Substitutions in a minibinder against phage tail protein E

The starting design is a helical minibinder of 87 residues: SLDGEVRAMERETAALQVKAYKVDDDPNLEKAKALLKEIKSAKARVKKKARESKGLPQEPAMALGALILRVMKVLVEEYIEELEAAQ

Its target is phage tail protein E: MTTAEQTQNAETIADPNVKTINFDYGFKRGETTIKEVTIRKPKTGALRGLTLADLLQLDVNAIAVLTPRITSPSMSQQDVYDLDPSDLTKIGKEIISFFVKTTDEDFQ

A model of the two together, with the target as the first chain:
């Protein structure tokens, strides 16, 4: 009953179509290095111009095309190309996780 | 030939992917459900071929095709739910 002002933040936390990525090295914006972004589950329109084959195989060009459409803060294609390989793998796997459950043995 | 079978599967999957990505260009519940039926049929055929190719060189390609069709099924099912909720 005294939590009305706290409700606003709680309403934005529990969205299952949004995931947080914590980069090891991150990317730069001016003098700031950003190590945390959120991504949103892509809808059919966000996937235009891409092949699922490339995304599922972690193709860097496909990840670079998709990432600007689904990240906050928004990452550019160049930000993706400049990522450390470990960070590229992190974002690629999180994208795939929207479509394929982690219990799928085909990914092990 | 086995190579021809993989290429035929890849061409069918690519054509369905184009349709799936454009499903919201002309919102139409009947068209979306028809596309879902096409995707389900293709998925069943490719999954069967993946099982038949176990231990053969084409198995990875067939398995990837089945996975792609599963992702398309999810995308189109969610779009259909959105259309139904908007009615």
């Amino acid at each position: 009953m005294t939590t009305a002002e706290q409700t606003q933040n709680a309403e934005t936390i529990a969205d299952p179509n949004v995931k947080t990525i914590n980069f090891d090295y991150g990317f730069k914006r001016g003098e700031t290095t950003i190590k945390e972004v959120t991504i949103r589950k892509p809808k059919t329109g966000a996937l235009r111009g891409l092949t699922l084959a490339d995304l599922l195989q972690l193709d860097v060009n496909a990840i670079a095309v998709l990432t600007p459409r689904i990240t906050s803060p928004s990452m550019s294609q160049q930000d993706v190309y400049d990522l450390d390989p470990s960070d590229l793998t992190k974002i690629g796997k999180e994208i795939i996780s929207f479509f394929v459950k982690t219990t799928d043995e085909d990914f092990q | 030939s086995l190579d021809g079978e993989v290429r035929a599967m890849e061409r069918e999957t690519a054509a369905l992917q184009v349709k799936a990505y454009k499903v919201d260009d002309d919102p139409n519940l009947e068209k979306a459900k028809a596309l879902l039926k096409e995707i389900k049929s293709a998925k069943a055929r490719v999954k069967k071929k993946a099982r038949e190719s176990k231990g053969l060189p084409q198995e990875p390609a067939m398995a990837l095709g089945a996975l792609i069709l599963r992702v398309m099924k999810v995308l189109v099912e969610e779009y259909i739910e959105e259309l139904e909720a908007a009615q």

The binder's third helix lays Leu64, Leu67, Ile68, Val71 and Leu75 across a largely hydrophobic target surface that includes Leu47, Leu52, Leu56 and Phe99. Its first helix adds Gln17 and Tyr21, while binder Asp25, Glu78 and Glu82 form salt bridges with target Arg48, Lys41 and Lys43, respectively.

All structures and effects here come from computation, not from experiment. Each design is made by substitution in the best binder so far, the incumbent, and compared with it.

1. The effect of p.Leu75Arg is predicted to be unfavorable for binding. Binder Leu75 rests against target Thr44, Leu47 and Phe99, and with arginine the complex cannot be modeled reliably. A charge is probably costly to bury in this mostly nonpolar spot.

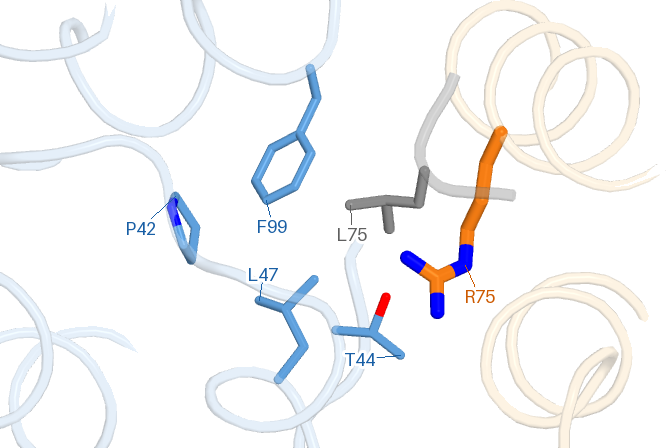
Binder p.Leu75Arg, with the old side chain in gray, the new in orange, and target Pro42, Thr44, Leu47 and Phe99 in blue. Here and below, any dashes link polar atoms that lie close in one sampled model; only those that persist from model to model count as bonds in the text.

2. With p.Tyr21Phe, p.Val71Tyr and p.Glu82Lys, the binder's predicted hold on the target loosens. No dependable arrangement emerges. The substitutions remove a hydroxyl near target Leu47 and Arg48, add bulk against Leu52 and Phe99, and turn the partner of Lys43 positive. Any of them could be responsible.

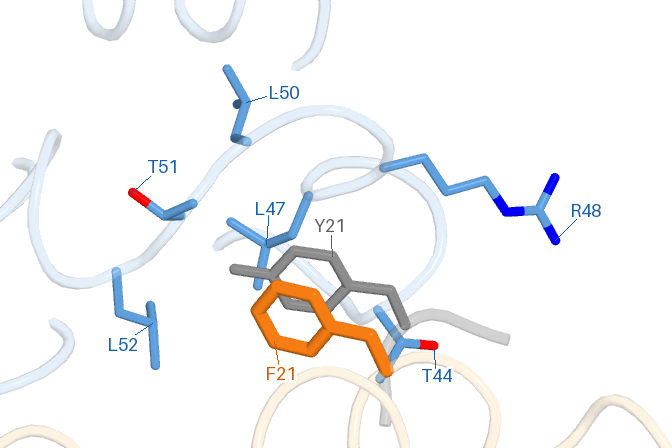
Binder p.Tyr21Phe with target Thr44, Leu47, Arg48 and Leu52.

3. Set against the incumbent, the design with p.Asp25His, p.Leu64Tyr and p.Leu75Tyr is predicted to bind worse. Its position on the target is uncertain. It gives up the acid paired with target Arg48 and swaps two interface leucines for larger rings, so lost attraction and crowding are both plausible.

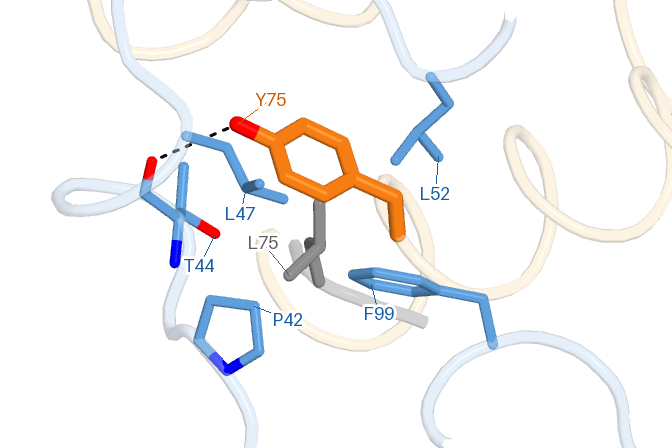
Binder p.Leu75Tyr with target Thr44, Leu47, Leu52 and Phe99.

4. Modeling suggests that, upon p.Ala20Val, p.Met72Gln and p.Glu78Lys, the binder loses affinity. Binder Ala20 and Met72 only graze the target, whereas Glu78 pairs with target Lys41. The charge reversal is a natural suspect, but it is not isolated, and the new contacts are unresolved.

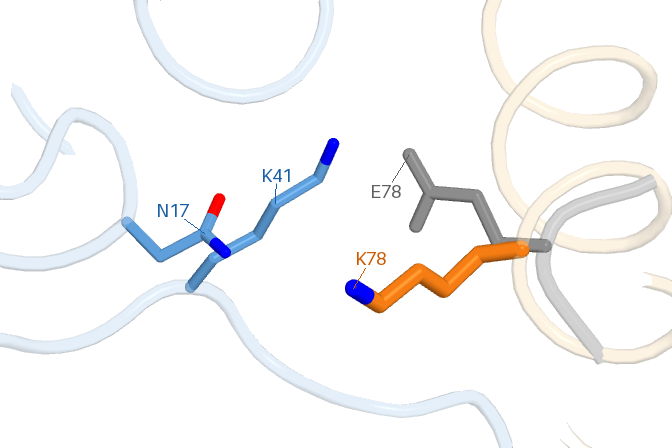
Binder p.Glu78Lys with target Asn17 and Lys41.

5. The substitution p.Leu64Ile is expected to make the design bind worse. Binder Leu64 lies against target Leu56 and Gln57, and the isoleucine version finds no clear fit. The two side chains are similarly hydrophobic, which points to shape, since isoleucine branches closer to the backbone.

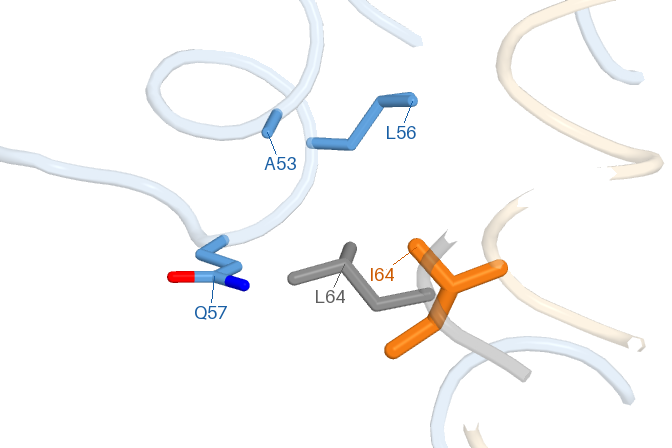
Binder p.Leu64Ile with target Ala53, Leu56 and Gln57.

6. After p.Asp24Ala, the computed affinity is lower. Asp24, in a binder loop, only brushes target Thr44, Gly45 and Arg48, yet the alanine design cannot be placed with confidence. Such light contacts do not explain the result.

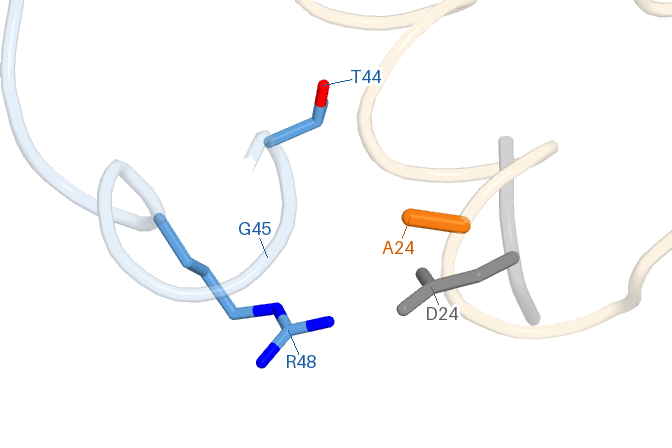
Binder p.Asp24Ala with target Thr44, Gly45 and Arg48.

7. For p.Leu64Ser, the predicted effect on binding is unfavorable. Small, polar serine probably cannot cover target Leu56 and Gln57 as leucine does, though there is no trustworthy model of the new interface.

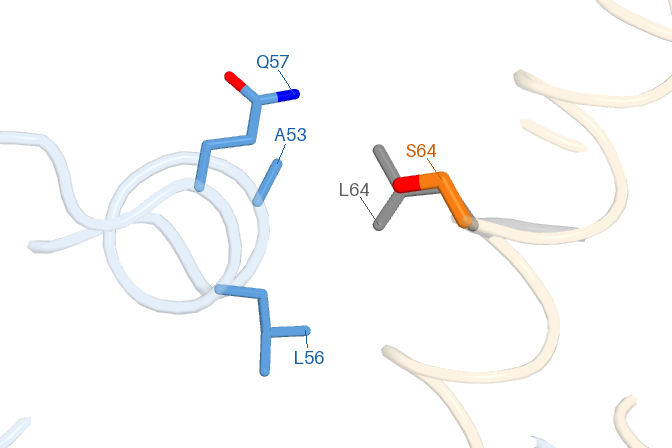
Binder p.Leu64Ser with target Ala53, Leu56 and Gln57.

8. With p.Asp24Tyr and p.Glu78Gln, the modeled hold on the target is about unchanged. Binder Tyr24 settles against target Thr44 and Gly45, and binder Tyr21 gains a hydrogen bond to the backbone of target Leu47, but the salt bridge to target Lys41 goes. Gains and losses may cancel. The starting design remains the incumbent.

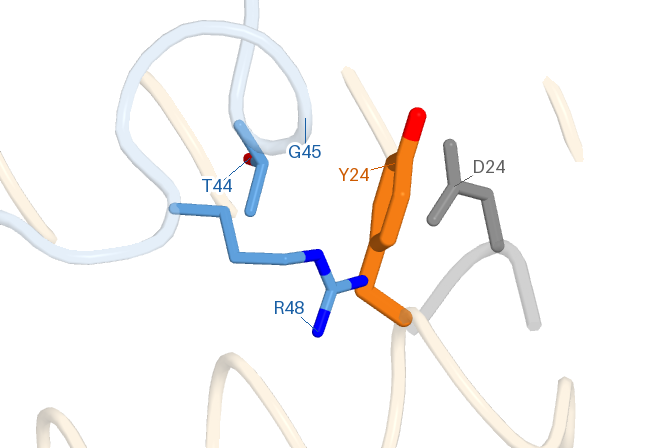
Binder p.Asp24Tyr with target Thr44, Gly45 and Arg48.

9. Compared with the incumbent, the design with p.Asp24Ala and p.Arg70Lys is computed to bind worse. Binder Arg70 only skims target Val100 and Asp104, and the new arrangement is unclear. The alanine is unfavorable alone, so the lysine need not be at fault.

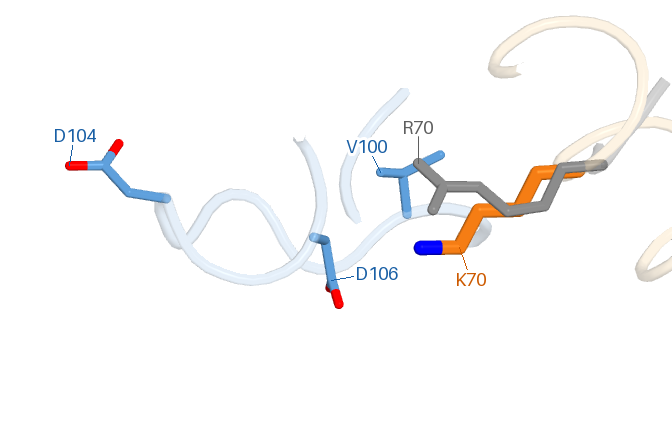
Binder p.Arg70Lys with target Val100, Asp104 and Asp106.

10. Modeling suggests that, upon p.Gln17Glu, the binder gains a great deal of affinity. Glutamine hydrogen-bonds to the backbone of target Leu50 and Leu52. Glutamate keeps the Leu52 bond and the contact with Thr51, while binder Leu64 and Leu75 lose some packing. These contacts do not explain the gain, but target Leu52 begins a helix, where exposed backbone NH groups may favor a negative charge. This design becomes the incumbent.

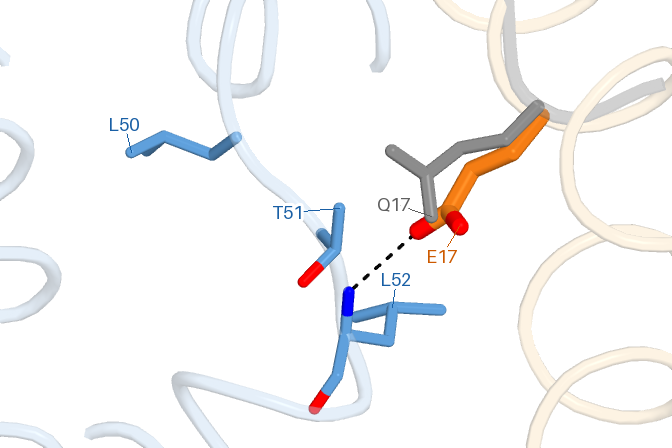
Binder p.Gln17Glu with target Leu50, Thr51 and Leu52.

11. The substitution p.Leu75Asp is predicted to make the design bind far worse. The incumbent's Leu75 leans on target Phe99, and aspartate leaves no convincing complex. With both charges faring poorly, this site appears to need a nonpolar side chain.

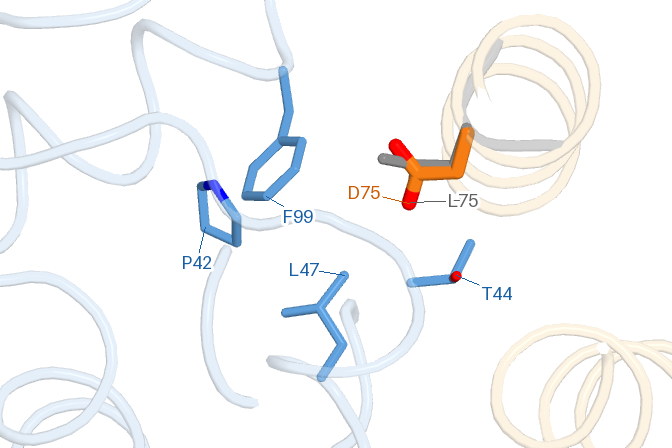
Binder p.Leu75Asp, laid onto the earlier design's pose, with target Pro42, Thr44, Leu47 and Phe99.

12. After p.Tyr21Leu, the predicted affinity is much higher. Tyrosine spreads over target Thr44, Leu47 and Arg48, whereas leucine rests on Leu47 and hydrogen-bonds to Arg48 through its backbone. Binder Leu64 and Ile68 gain contact with target Leu56 as binder Leu67 loses it. The smaller side chain may let the helices seat better, and it is carried forward.

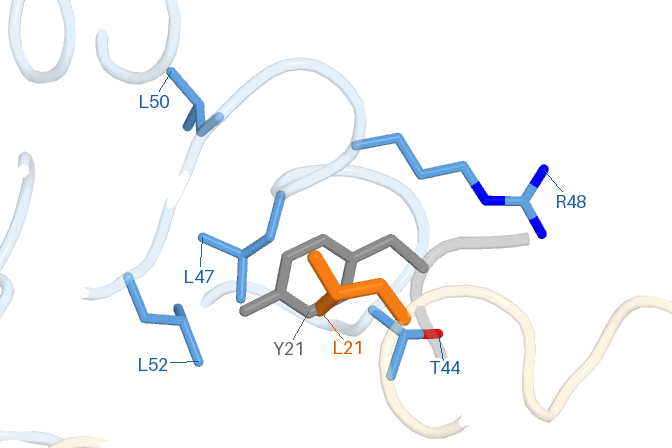
Binder p.Tyr21Leu with target Thr44, Leu47, Arg48 and Leu52.

13. Together, p.Ile68Leu, p.Leu75Phe and p.Glu82Asn have a strongly unfavorable predicted effect on binding. They reshape the side chain on target Leu52, Ala53 and Leu56, enlarge the one by Leu47 and Phe99, and remove the charge facing Lys43. No reliable structure results, and their effects cannot be separated.

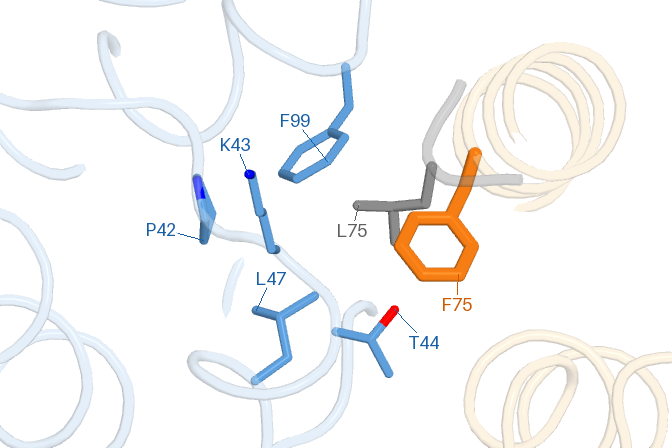
Binder p.Leu75Phe with target Lys43, Thr44, Leu47 and Phe99.

14. With p.Arg70Gln and p.Met72Gln, the binder's computed hold tightens. Binder Gln70 keeps arginine's hydrogen bond to the backbone of target Phe99 but drops the salt bridge to Asp106. Binder position 72 still hardly reaches target Leu52. Binder Leu67 regains target Leu56, which may help, though neither substitution can be credited alone. Both pass into the incumbent.

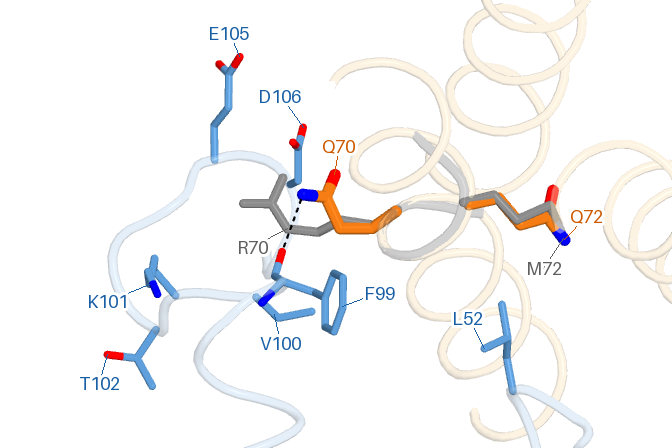
Binder p.Arg70Gln and p.Met72Gln with target Leu52, Phe99, Val100 and Asp106.

15. Against the incumbent, the design with p.Glu17Leu and p.Leu67Lys is predicted to bind far worse. Its placement is unresolved. One substitution removes the group bonded to the backbone of target Leu52, and the other puts a charge where leucine meets the target's hydrophobic Leu56, Val100 and Phe107.

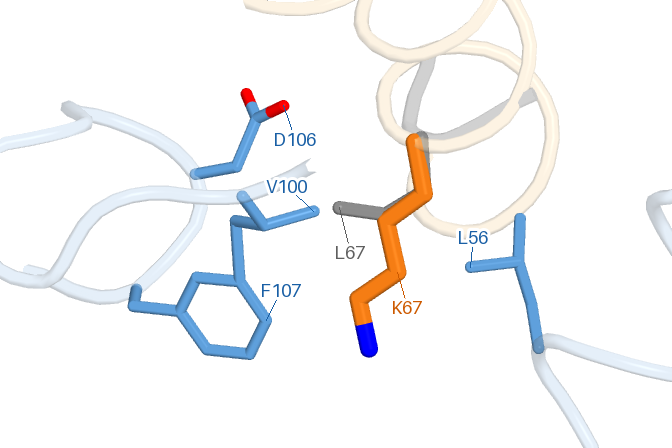
Binder p.Leu67Lys with target Leu56, Val100, Asp106 and Phe107.

16. Modeling suggests that, upon p.Glu17Leu alone, the binder loses much of its affinity. Again no clear complex forms, so this substitution suffices without the lysine. Leucine could still touch target Leu52, but its side chain cannot hydrogen-bond as glutamine and glutamate do, which likely accounts for the drop.

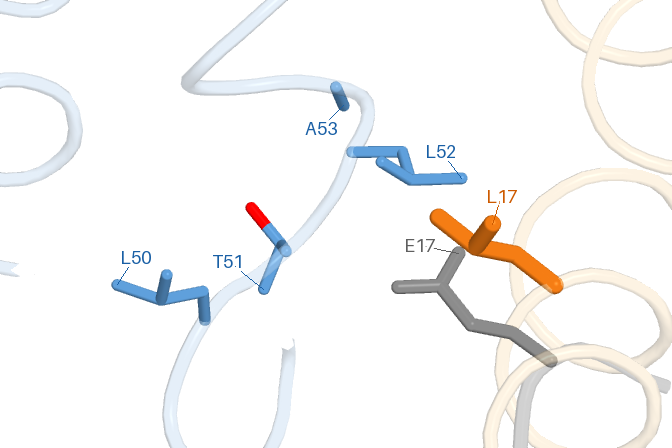
Binder p.Glu17Leu with target Leu50, Thr51, Leu52 and Ala53.

17. The substitutions p.Asp26Glu, p.Ala63Lys and p.Glu78Asp are expected to make the design bind better. Binder Lys63 reaches target Asp106, where alanine makes no lasting contact, and binder Asp78 preserves the salt bridge to target Lys41. The binder's loop position 26 has no stable partner before or after. Elsewhere, binder Asp24 gains a hydrogen bond to target Thr44, and binder Lys47 a salt bridge to target Asp104. The wider interface may explain the gain, and all three substitutions are kept.

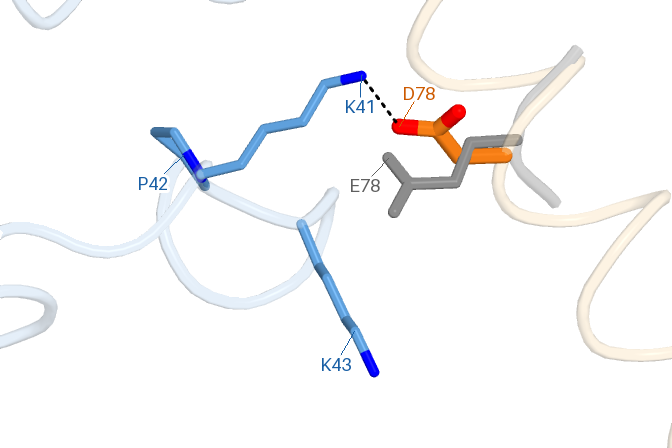
Binder p.Glu78Asp with target Lys41, Pro42 and Lys43.

The best design overall carries p.Gln17Glu, p.Tyr21Leu, p.Asp26Glu, p.Ala63Lys, p.Arg70Gln, p.Met72Gln and p.Glu78Asp. It is predicted to bind far better than the start, with a confidently modeled interface.

Its sequence is: SLDGEVRAMERETAALEVKALKVDDEPNLEKAKALLKEIKSAKARVKKKARESKGLPQEPAMKLGALILQVQKVLVEDYIEELEAAQ

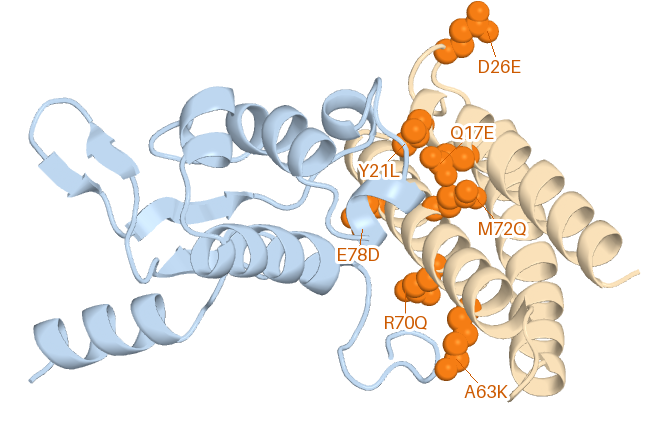
The whole final complex, with the target pale blue, the binder pale orange and side chains that differ from the start as orange spheres.

So what does this target want? The predictions favor an aliphatic stripe on the binder's third helix, with Leu64, Leu67, Ile68, Val71 and Leu75 covering target Leu47, Leu52, Leu56 and Phe99. On the binder's first helix they favor glutamate at 17, bonded to the backbone of target Leu52, and leucine over tyrosine at 21, against target Leu47. These two positions give the largest predicted gains.

Around that core, the favored design matches charges. Binder acids at 25, 78 and 82 face target Arg48, Lys41 and Lys43, while binder Lys47, Arg51 and Lys63 meet the target's acidic stretch from Asp104 to Asp106. Binder Asp24 and Gln70 add hydrogen bonds. The evidence here is softer, since it comes mostly from grouped substitutions and modeled contacts.

In the binder, the predictions argue against a charge at 75, isoleucine or serine at 64, leucine at 17 and alanine at 24. Aromatic rings in the stripe and lysines at 78 or 82 also deserve caution, although they are tried only alongside other changes.